Client: The target is a thioredoxin-dependent peroxiredoxin from Glycomyces: MDTGDTAPAFTLADETGTPRSLDELLESGPVVLFFYPQAMTPGCTAEACHFRDLAADFQAAGATPVGISTDTVDRQAAFAAKHSFGYPLLSDPEGKIAEAFDVRRKLGIVGTKRKTFVIGEGRTVLGAFKSELNMNAHADKALELLKSR

The starting antibody Fv, numbered sequentially along each chain, is: VH: DVQLQESGPSLVKPSQTLSLTCSVTGDSITRNNWSWIRKFPGNRLEYMGYVDKNGKAHYNPSLKSRISITRDTSKNQYYLDLNSVTTEDTATYYCANLGRGYWGQGTLVTVSA VL: DIVLTQSPATLSVTPGNSVSLSCRASQSVEQFLHWYQQKSHESPRLLIKFKSTLVSGIPSRFSGSGSGTDFTLSINSVETEDFGMYFCQQSFSKTYTFGGGTKLEIK

Backbone model:
């Protein structure tokens, strides 16, 4: 899944149990969909908090950050409650959406690769970024792309 | 230990507005979505609508012309207003958080002249 | 609206026996199918969410299964406190709907 591809449609529950579809989320502008391996871990916490801390910048760019992992709704809810992210956390417990985005880890390893997609109108992928070591790069590069448009 | 409690009149005259309050304790209403559901005589449940954590209301289209759901975050309460009621609106009204499975005890509202 | 059809309307069972309750959707609801219990004079109680996820605090004799349009609530070894009404509910569409219910009663 790379720049120029069409992202798959999906509907997943967010941390409140509410169904959220990618097409519905796109009605408010670009979506910055960031996959993280596991809620409540230090790396995922740092990444998700950085997206939260940049909320005003994403709002000014007309974009919505959206987190996604294979955690259950209850785990995503606990994660959101602890850190007050302010954006949706989607639950993909069977890993089907991670597989559709080609971010599923291989050989029976649980969780997803750390990767971020900027998705625009018509589910067009505007950019894709991966970094396992730089937790700030995902939000920073997504925002840089959005500002360059 | 989240609790929801409905309050309001048990009797409403036709053509009037049915107004109910849900008081929430044990959680902030800004952290979740909060619904109104009613149960008619004969055990039929109807979803009426909800207010989301940002304060935006979402309604069952069958009620959209008559329904208003609002909230007061300082009181940790949310409200149902149903306009122009008829005897067909007689039901037990519940406030609920459907995603977590929390429900109030329900309040019977009878619409009668 | 998505119509949820529950069957049977009434199910009589002797405590200790196992039962299965059916819910059929008029179109696919994917995983967004939930099960509630409502006893006389009580509020609905969520048992199963997202077709098969047991809610914390619900006894393990309850289980959910199914796919897309056909869903089943199973109660292994029914206990006397299990009698009452059971409803399925879908949250896939923007207008949530409930099934008509199955009454579980003592035989």
């Amino acid at each position: 899944m790379d720049t120029g591809d069409t992202a798959p449609a999906f509907t997943l529950a967010d941390e409140t149990g509410t169904p959220r579809s990618l097409d519905e989320l796109l009605e408010s502008g670009p979506v910055v969909l960031f996959f993280y391996p596991q809620a409540m871990t230090p790396g995922c916490t740092a990444e998700a908090c950085h997206f939260r801390d940049l909320a005003a910048d994403f709002q000014a760019a007309g974009a919505t950050p959206v987190g996604i992992s294979t955690d259950t709704v209850d785990r995503q809810a606990a994660f959101a409650a602890k850190h007050s992210f302010g954006y949706p956390l989607l639950s993909d417990p069977e890993g089907k959406i991670a597989e559709a985005f080609d971010v599923r880890r291989k050989l029976g390893i649980v969780g997803t690769k750390r990767k971020t997609f900027v998705i625009g109108e018509g589910r067009t992928v505007l950019g894709a970024f991966k970094s396992e070591l730089n937790m700030n790069a995902h939000a920073d590069k997504a925002l840089e792309l959005l500002k360059s448009r | 230990d989240v609790q929801l409690q409905e309050s309001g009149p048990s009797l409403v005259k036709p053509s009037q507005t049915l107004s109910l309050t849900c008081s929430v304790t044990g959680d902030s209403i800004t952290r979740n979505n909060w619904s109104w559901i009613r149960k008619f005589p004969g055990n039929r449940l109807e979803y009426m609508g909800y207010v989301d954590k940002n304060g935006k209301a979402h309604y069952n289209p069958s009620l959209k012309s008559r329904i208003s759901i609002t909230r007061d975050t300082s009181k940790n309460q949310y409200y149902l207003d149903l306009n122009s009621v008829t005897t067909e609106d007689t039901a037990t009204y519940y406030c609920a958080n459907l995603g977590r499975g929390y429900w109030g005890q329900g309040t019977l509202v009878t619409v009668s002249a | 609206d998505i119509v949820l059809t529950q069957s049977p309307a009434t199910l009589s069972v002797t405590p200790g026996n196992s039962v299965s309750l059916s819910c059929r959707a008029s179109q696919s609801v994917e995983q967004f199918l939930h099960w509630y219990q409502q006893k006389s004079h009580e509020s609905p109680r969520l048992l199963i969410k997202f077709k098969s996820t047991l809610v914390s605090g619900i006894p393990s004799r309850f289980s959910g299964s199914g796919s897309g349009t056909d869903f089943t609530l199973s109660i292994n070894s029914v206990e006397t406190e299990d009698f009452g009404m059971y409803f399925c509910q879908q949250s896939f569409s923007k207008t949530y709907t409930f099934g008509g219910g199955t009454k579980l009663e003592i035989k």

Consultant: Every structure and outcome here is computed, so the verdicts reflect predicted interface quality, not measured affinity.

Client: I write H: for the heavy chain, L: for the light chain and no prefix for the target. What does L:F32N do in CDR-L1?

Consultant: Predicted binding is far weaker. L:F32 lies against the target's strand residues T11, L12, A13 and P19, and with asparagine the antibody has no reliable placement. A small polar amide probably cannot replace that broad nonpolar face. The starting design remains the template, our best design so far.

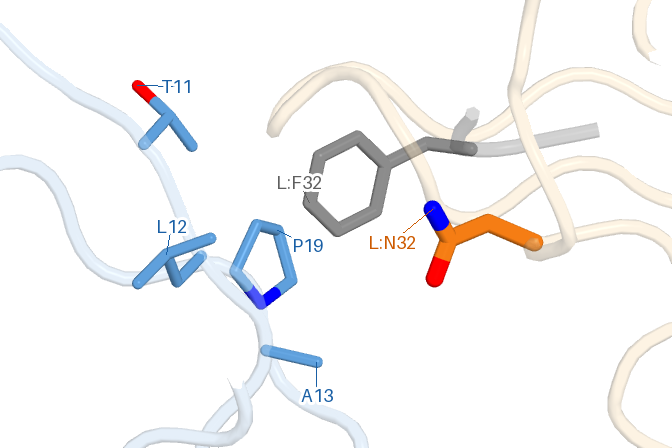
L:F32N beside T11, L12, A13 and P19, with the old side chain gray, the new one orange and target residues blue. Here and below, any dashes link polar atoms that lie close in one sampled model; the text follows the consensus of the predictions, so the two can differ.

Client: What about L:S91D in CDR-L3?

Consultant: Predicted affinity is essentially unchanged. Serine only grazes P19, while aspartate rests against it. The closer contact brings no evident benefit, perhaps because a proline ring offers a carboxylate nothing to pair with. The template keeps serine.

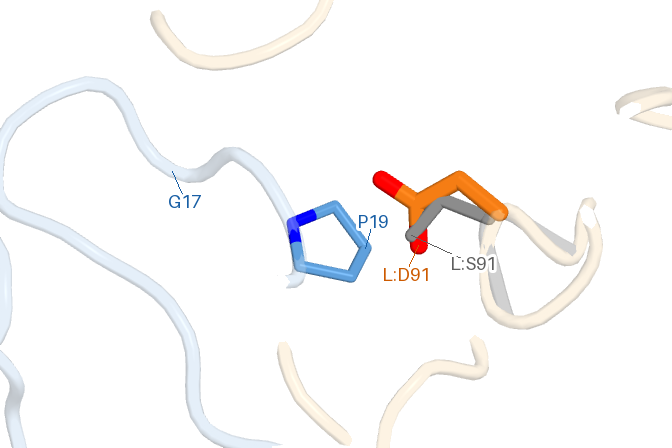
L:S91D with the target's G17 and P19.

Client: How does the charge reversal H:R31D in CDR-H1 fare?

Consultant: It is about level with the template by the score. Arginine merely brushes T16 and A81, and aspartate makes no lasting contact, so there seems little to lose here. The edit is not carried forward.

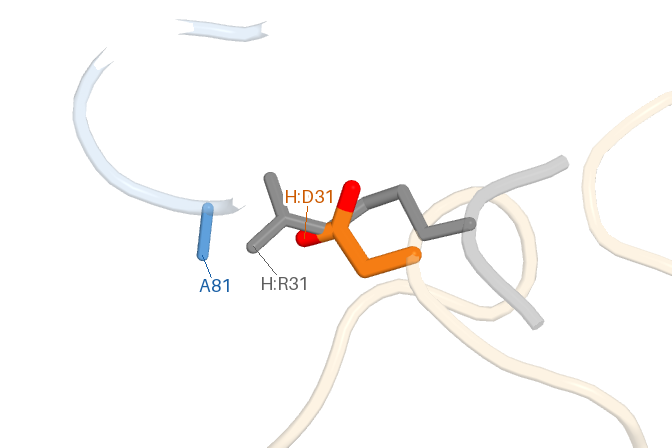
H:R31D with the target's A81.

Client: And L:F50S in CDR-L2?

Consultant: This variant has lower predicted affinity. L:F50 spans A13 on a strand and V73 on a helix, whereas serine holds on to neither. L:S91 now settles against P19, but that apparently cannot make up for the missing hydrophobic ring. Phenylalanine stays.

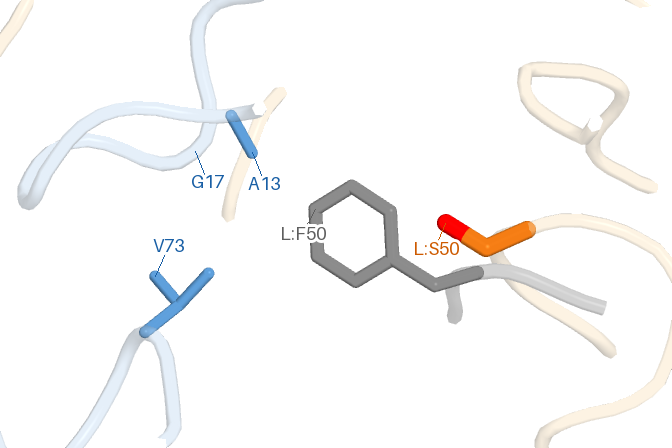
L:F50S with the target's A13, G17 and V73.

Client: What happens with H:Y50K in CDR-H2?

Consultant: Predicted binding is stronger, and H:K50 enters the template. The edit swaps an aromatic ring for a flexible, positively charged side chain, yet both only skim T18. The contacts do not explain the gain.

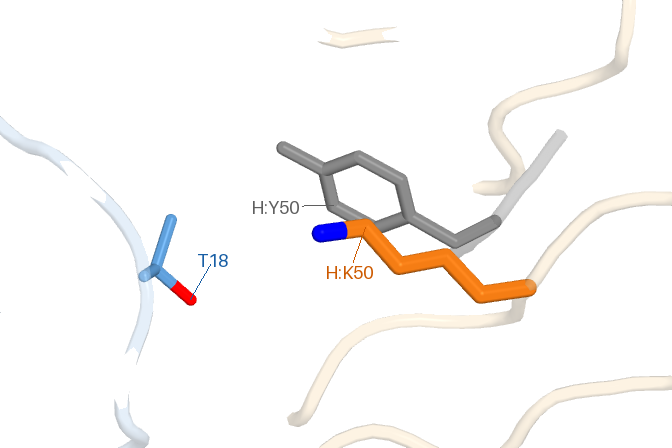
H:Y50K with the target's T18.

Client: On that template, what does H:N32D in CDR-H1 do?

Consultant: Predicted binding hardly moves. Asparagine and aspartate are similar in shape, and each has only a glancing contact with T16. The added charge seems to matter little there, and the template retains asparagine.

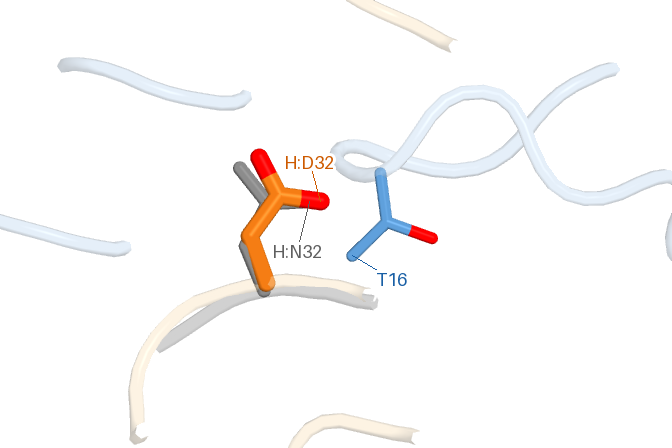
H:N32D with the target's T16.

Client: How does H:K53Y in CDR-H2 compare?

Consultant: It is inferior by the score. Lysine forms a salt bridge with E15 in a target loop. Tyrosine gives that up and hydrogen bonds to R20 instead. The neutral bond appears to be worth less than the charge pair, so lysine stays.

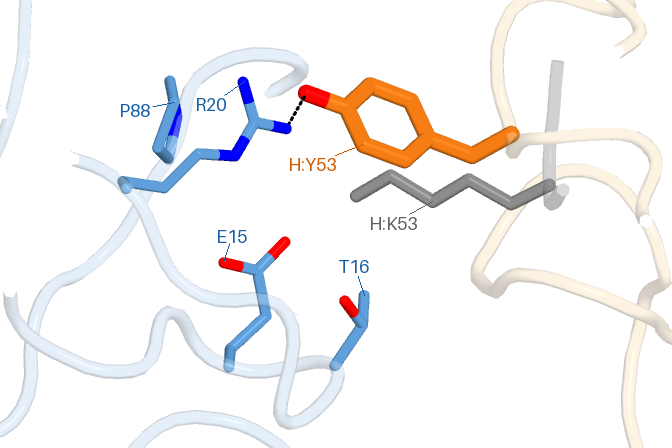
H:K53Y with the target's E15, T16, R20 and P88.

Client: What is the outcome for L:F50H in CDR-L2?

Consultant: Predicted affinity is much lower, and the template is unchanged. Histidine keeps the contact with A13 but loses V73. Its smaller, more polar ring probably suits these nonpolar side chains poorly, although the contacts do not show why the penalty exceeds that of serine.

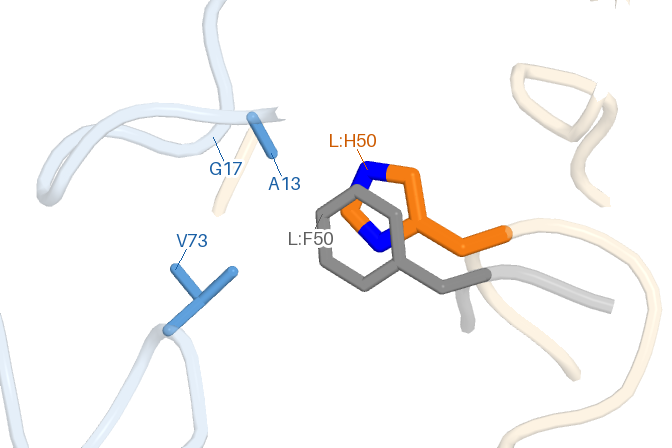
L:F50H with the target's A13, G17 and V73.

Client: What about H:R100F in CDR-H3?

Consultant: This variant is superior by the score. In the template, arginine makes a salt bridge with D74. Phenylalanine instead presses against T16 and the helix residues V73, D74 and A77. Covering this partly nonpolar surface plausibly repays the lost charge pair, since a salt bridge must offset the cost of taking water away from both partners. H:F100 joins H:K50 in the template.

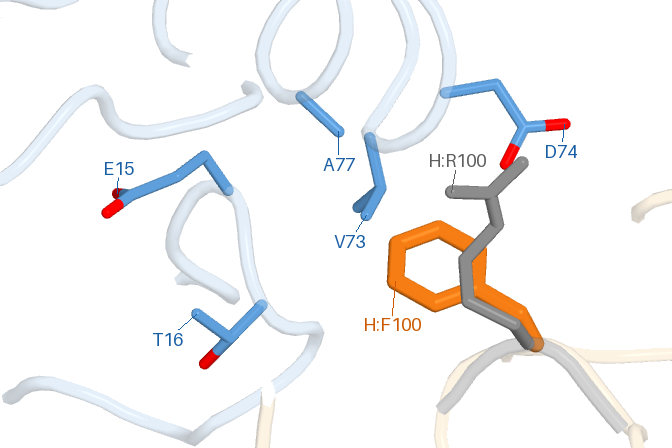
H:R100F with the target's T16, V73, D74 and A77.

Client: How does L:F32M in CDR-L1 turn out?

Consultant: Predicted binding is much weaker. Methionine still reaches T11, L12 and A13 but not P19, which L:Y96 now contacts. Meanwhile H:F100 loses its packing against T16, V73 and D74. This suggests that hydrophobicity alone is insufficient, and that the rigid ring helps seat both chains. The edit is dropped.

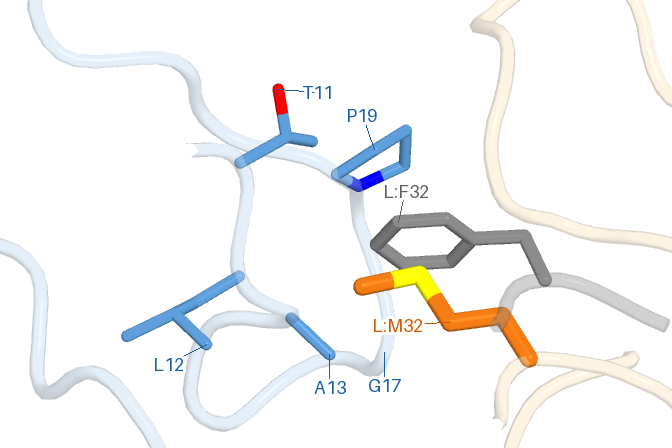
L:F32M with the target's T11, L12, A13 and P19.

Client: And L:F32H at the same position?

Consultant: By the score, it is far inferior. The packing of phenylalanine across T11, L12, A13 and P19 gives way to a complex with no dependable arrangement. Histidine is flat and aromatic, but presumably too small or polar for this patch. The template keeps L:F32.

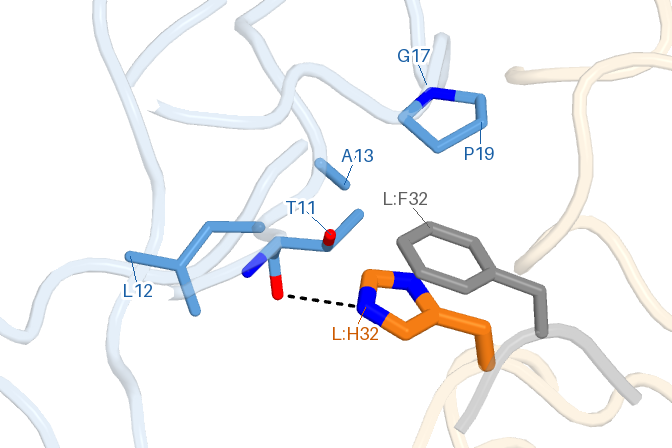
L:F32H with the target's T11, L12, A13 and P19.

Client: What does L:F50V in CDR-L2 give?

Consultant: A far lower predicted affinity. In the current template, L:F50 lies over A13, G17 and V73, and with valine the antibody's position on the target becomes uncertain. Valine is nonpolar, but its short, branched side chain probably cannot span that surface. It is not adopted.

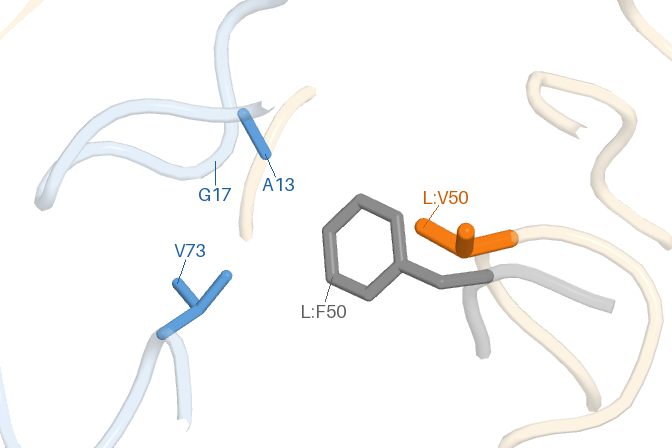
L:F50V with the target's A13, G17 and V73.

Client: With H:F100 in the template, how does H:K53Y fare?

Consultant: Predicted binding is weaker here too. Lysine pairs with E15 and also leans on T16, whereas tyrosine makes only faint contact with R20. H:F100 also loses its packing against D74. A loss in both backgrounds supports the value of the E15 salt bridge, and H:K53 remains.

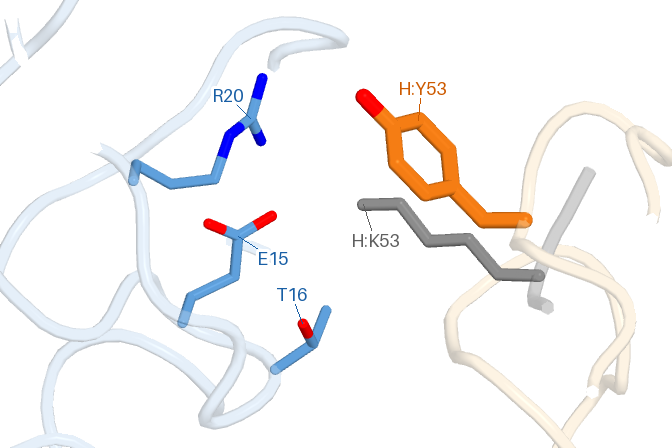
H:K53Y with the target's E15, T16 and R20.

Client: What is the effect of H:G99V in CDR-H3?

Consultant: Predicted affinity is higher. Glycine, lacking a side chain, scarcely meets T16, while valine fits against both T16 and G17. Its neighbor H:F100 gives up T16, so valine seems to take over that spot and fill space that glycine leaves open. The template takes this edit.

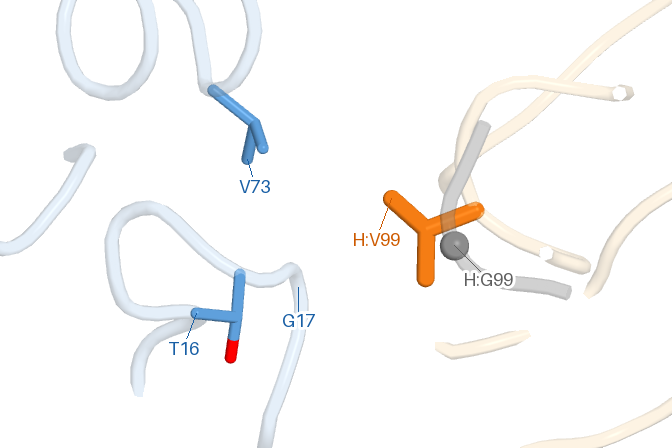
H:G99V with the target's T16, G17 and V73.

Client: Which design is best overall?

Consultant: The one combining H:Y50K, H:R100F and H:G99V. Its predicted binding is far stronger than that of the starting design, and its interface is modelled with confidence. Its sequence is: VH: DVQLQESGPSLVKPSQTLSLTCSVTGDSITRNNWSWIRKFPGNRLEYMGKVDKNGKAHYNPSLKSRISITRDTSKNQYYLDLNSVTTEDTATYYCANLVFGYWGQGTLVTVSA VL: DIVLTQSPATLSVTPGNSVSLSCRASQSVEQFLHWYQQKSHESPRLLIKFKSTLVSGIPSRFSGSGSGTDFTLSINSVETEDFGMYFCQQSFSKTYTFGGGTKLEIK

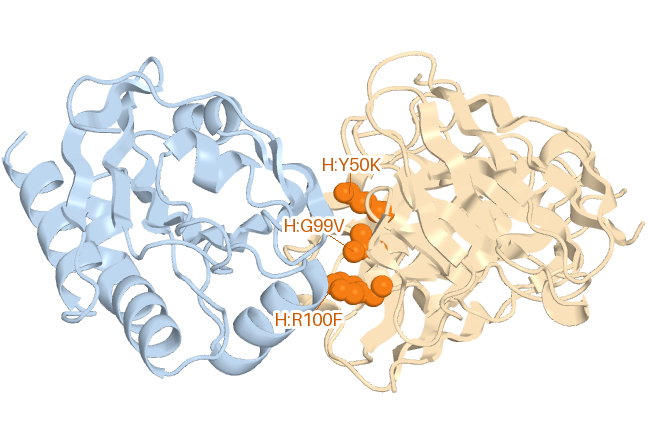
The whole final complex, with the target pale blue, the binder pale orange and the side chains that differ from the start as orange spheres.

Client: What does this target want from a binder?

Consultant: The predictions favor broad nonpolar packing across its strand and helix surface. That means phenylalanine at L:32, over T11, L12, A13 and P19, and at L:50, over A13 and V73. In CDR-H3, they favor valine at H:99 against T16 and G17, and phenylalanine at H:100 against V73, D74 and A77. They also prefer lysine to tyrosine at H:53, where it pairs with E15, and at H:50, where the reason is unclear.

The final model also has H:N33 hydrogen bonding to T18, L:Q31 hydrogen bonding to the T11 backbone, and the framework residue L:K49 forming a salt bridge with D74. L:K51 sits near the like charge of K96, a possible repulsion. No variant tests these positions, so their importance is uncertain.

Aspartate at H:31, H:32 or L:91 brings no clear predicted gain. Above all, the predictions argue against trading L:F32 or L:F50 for smaller, more polar or more flexible side chains, as both sites appear to need a large, flat, nonpolar ring.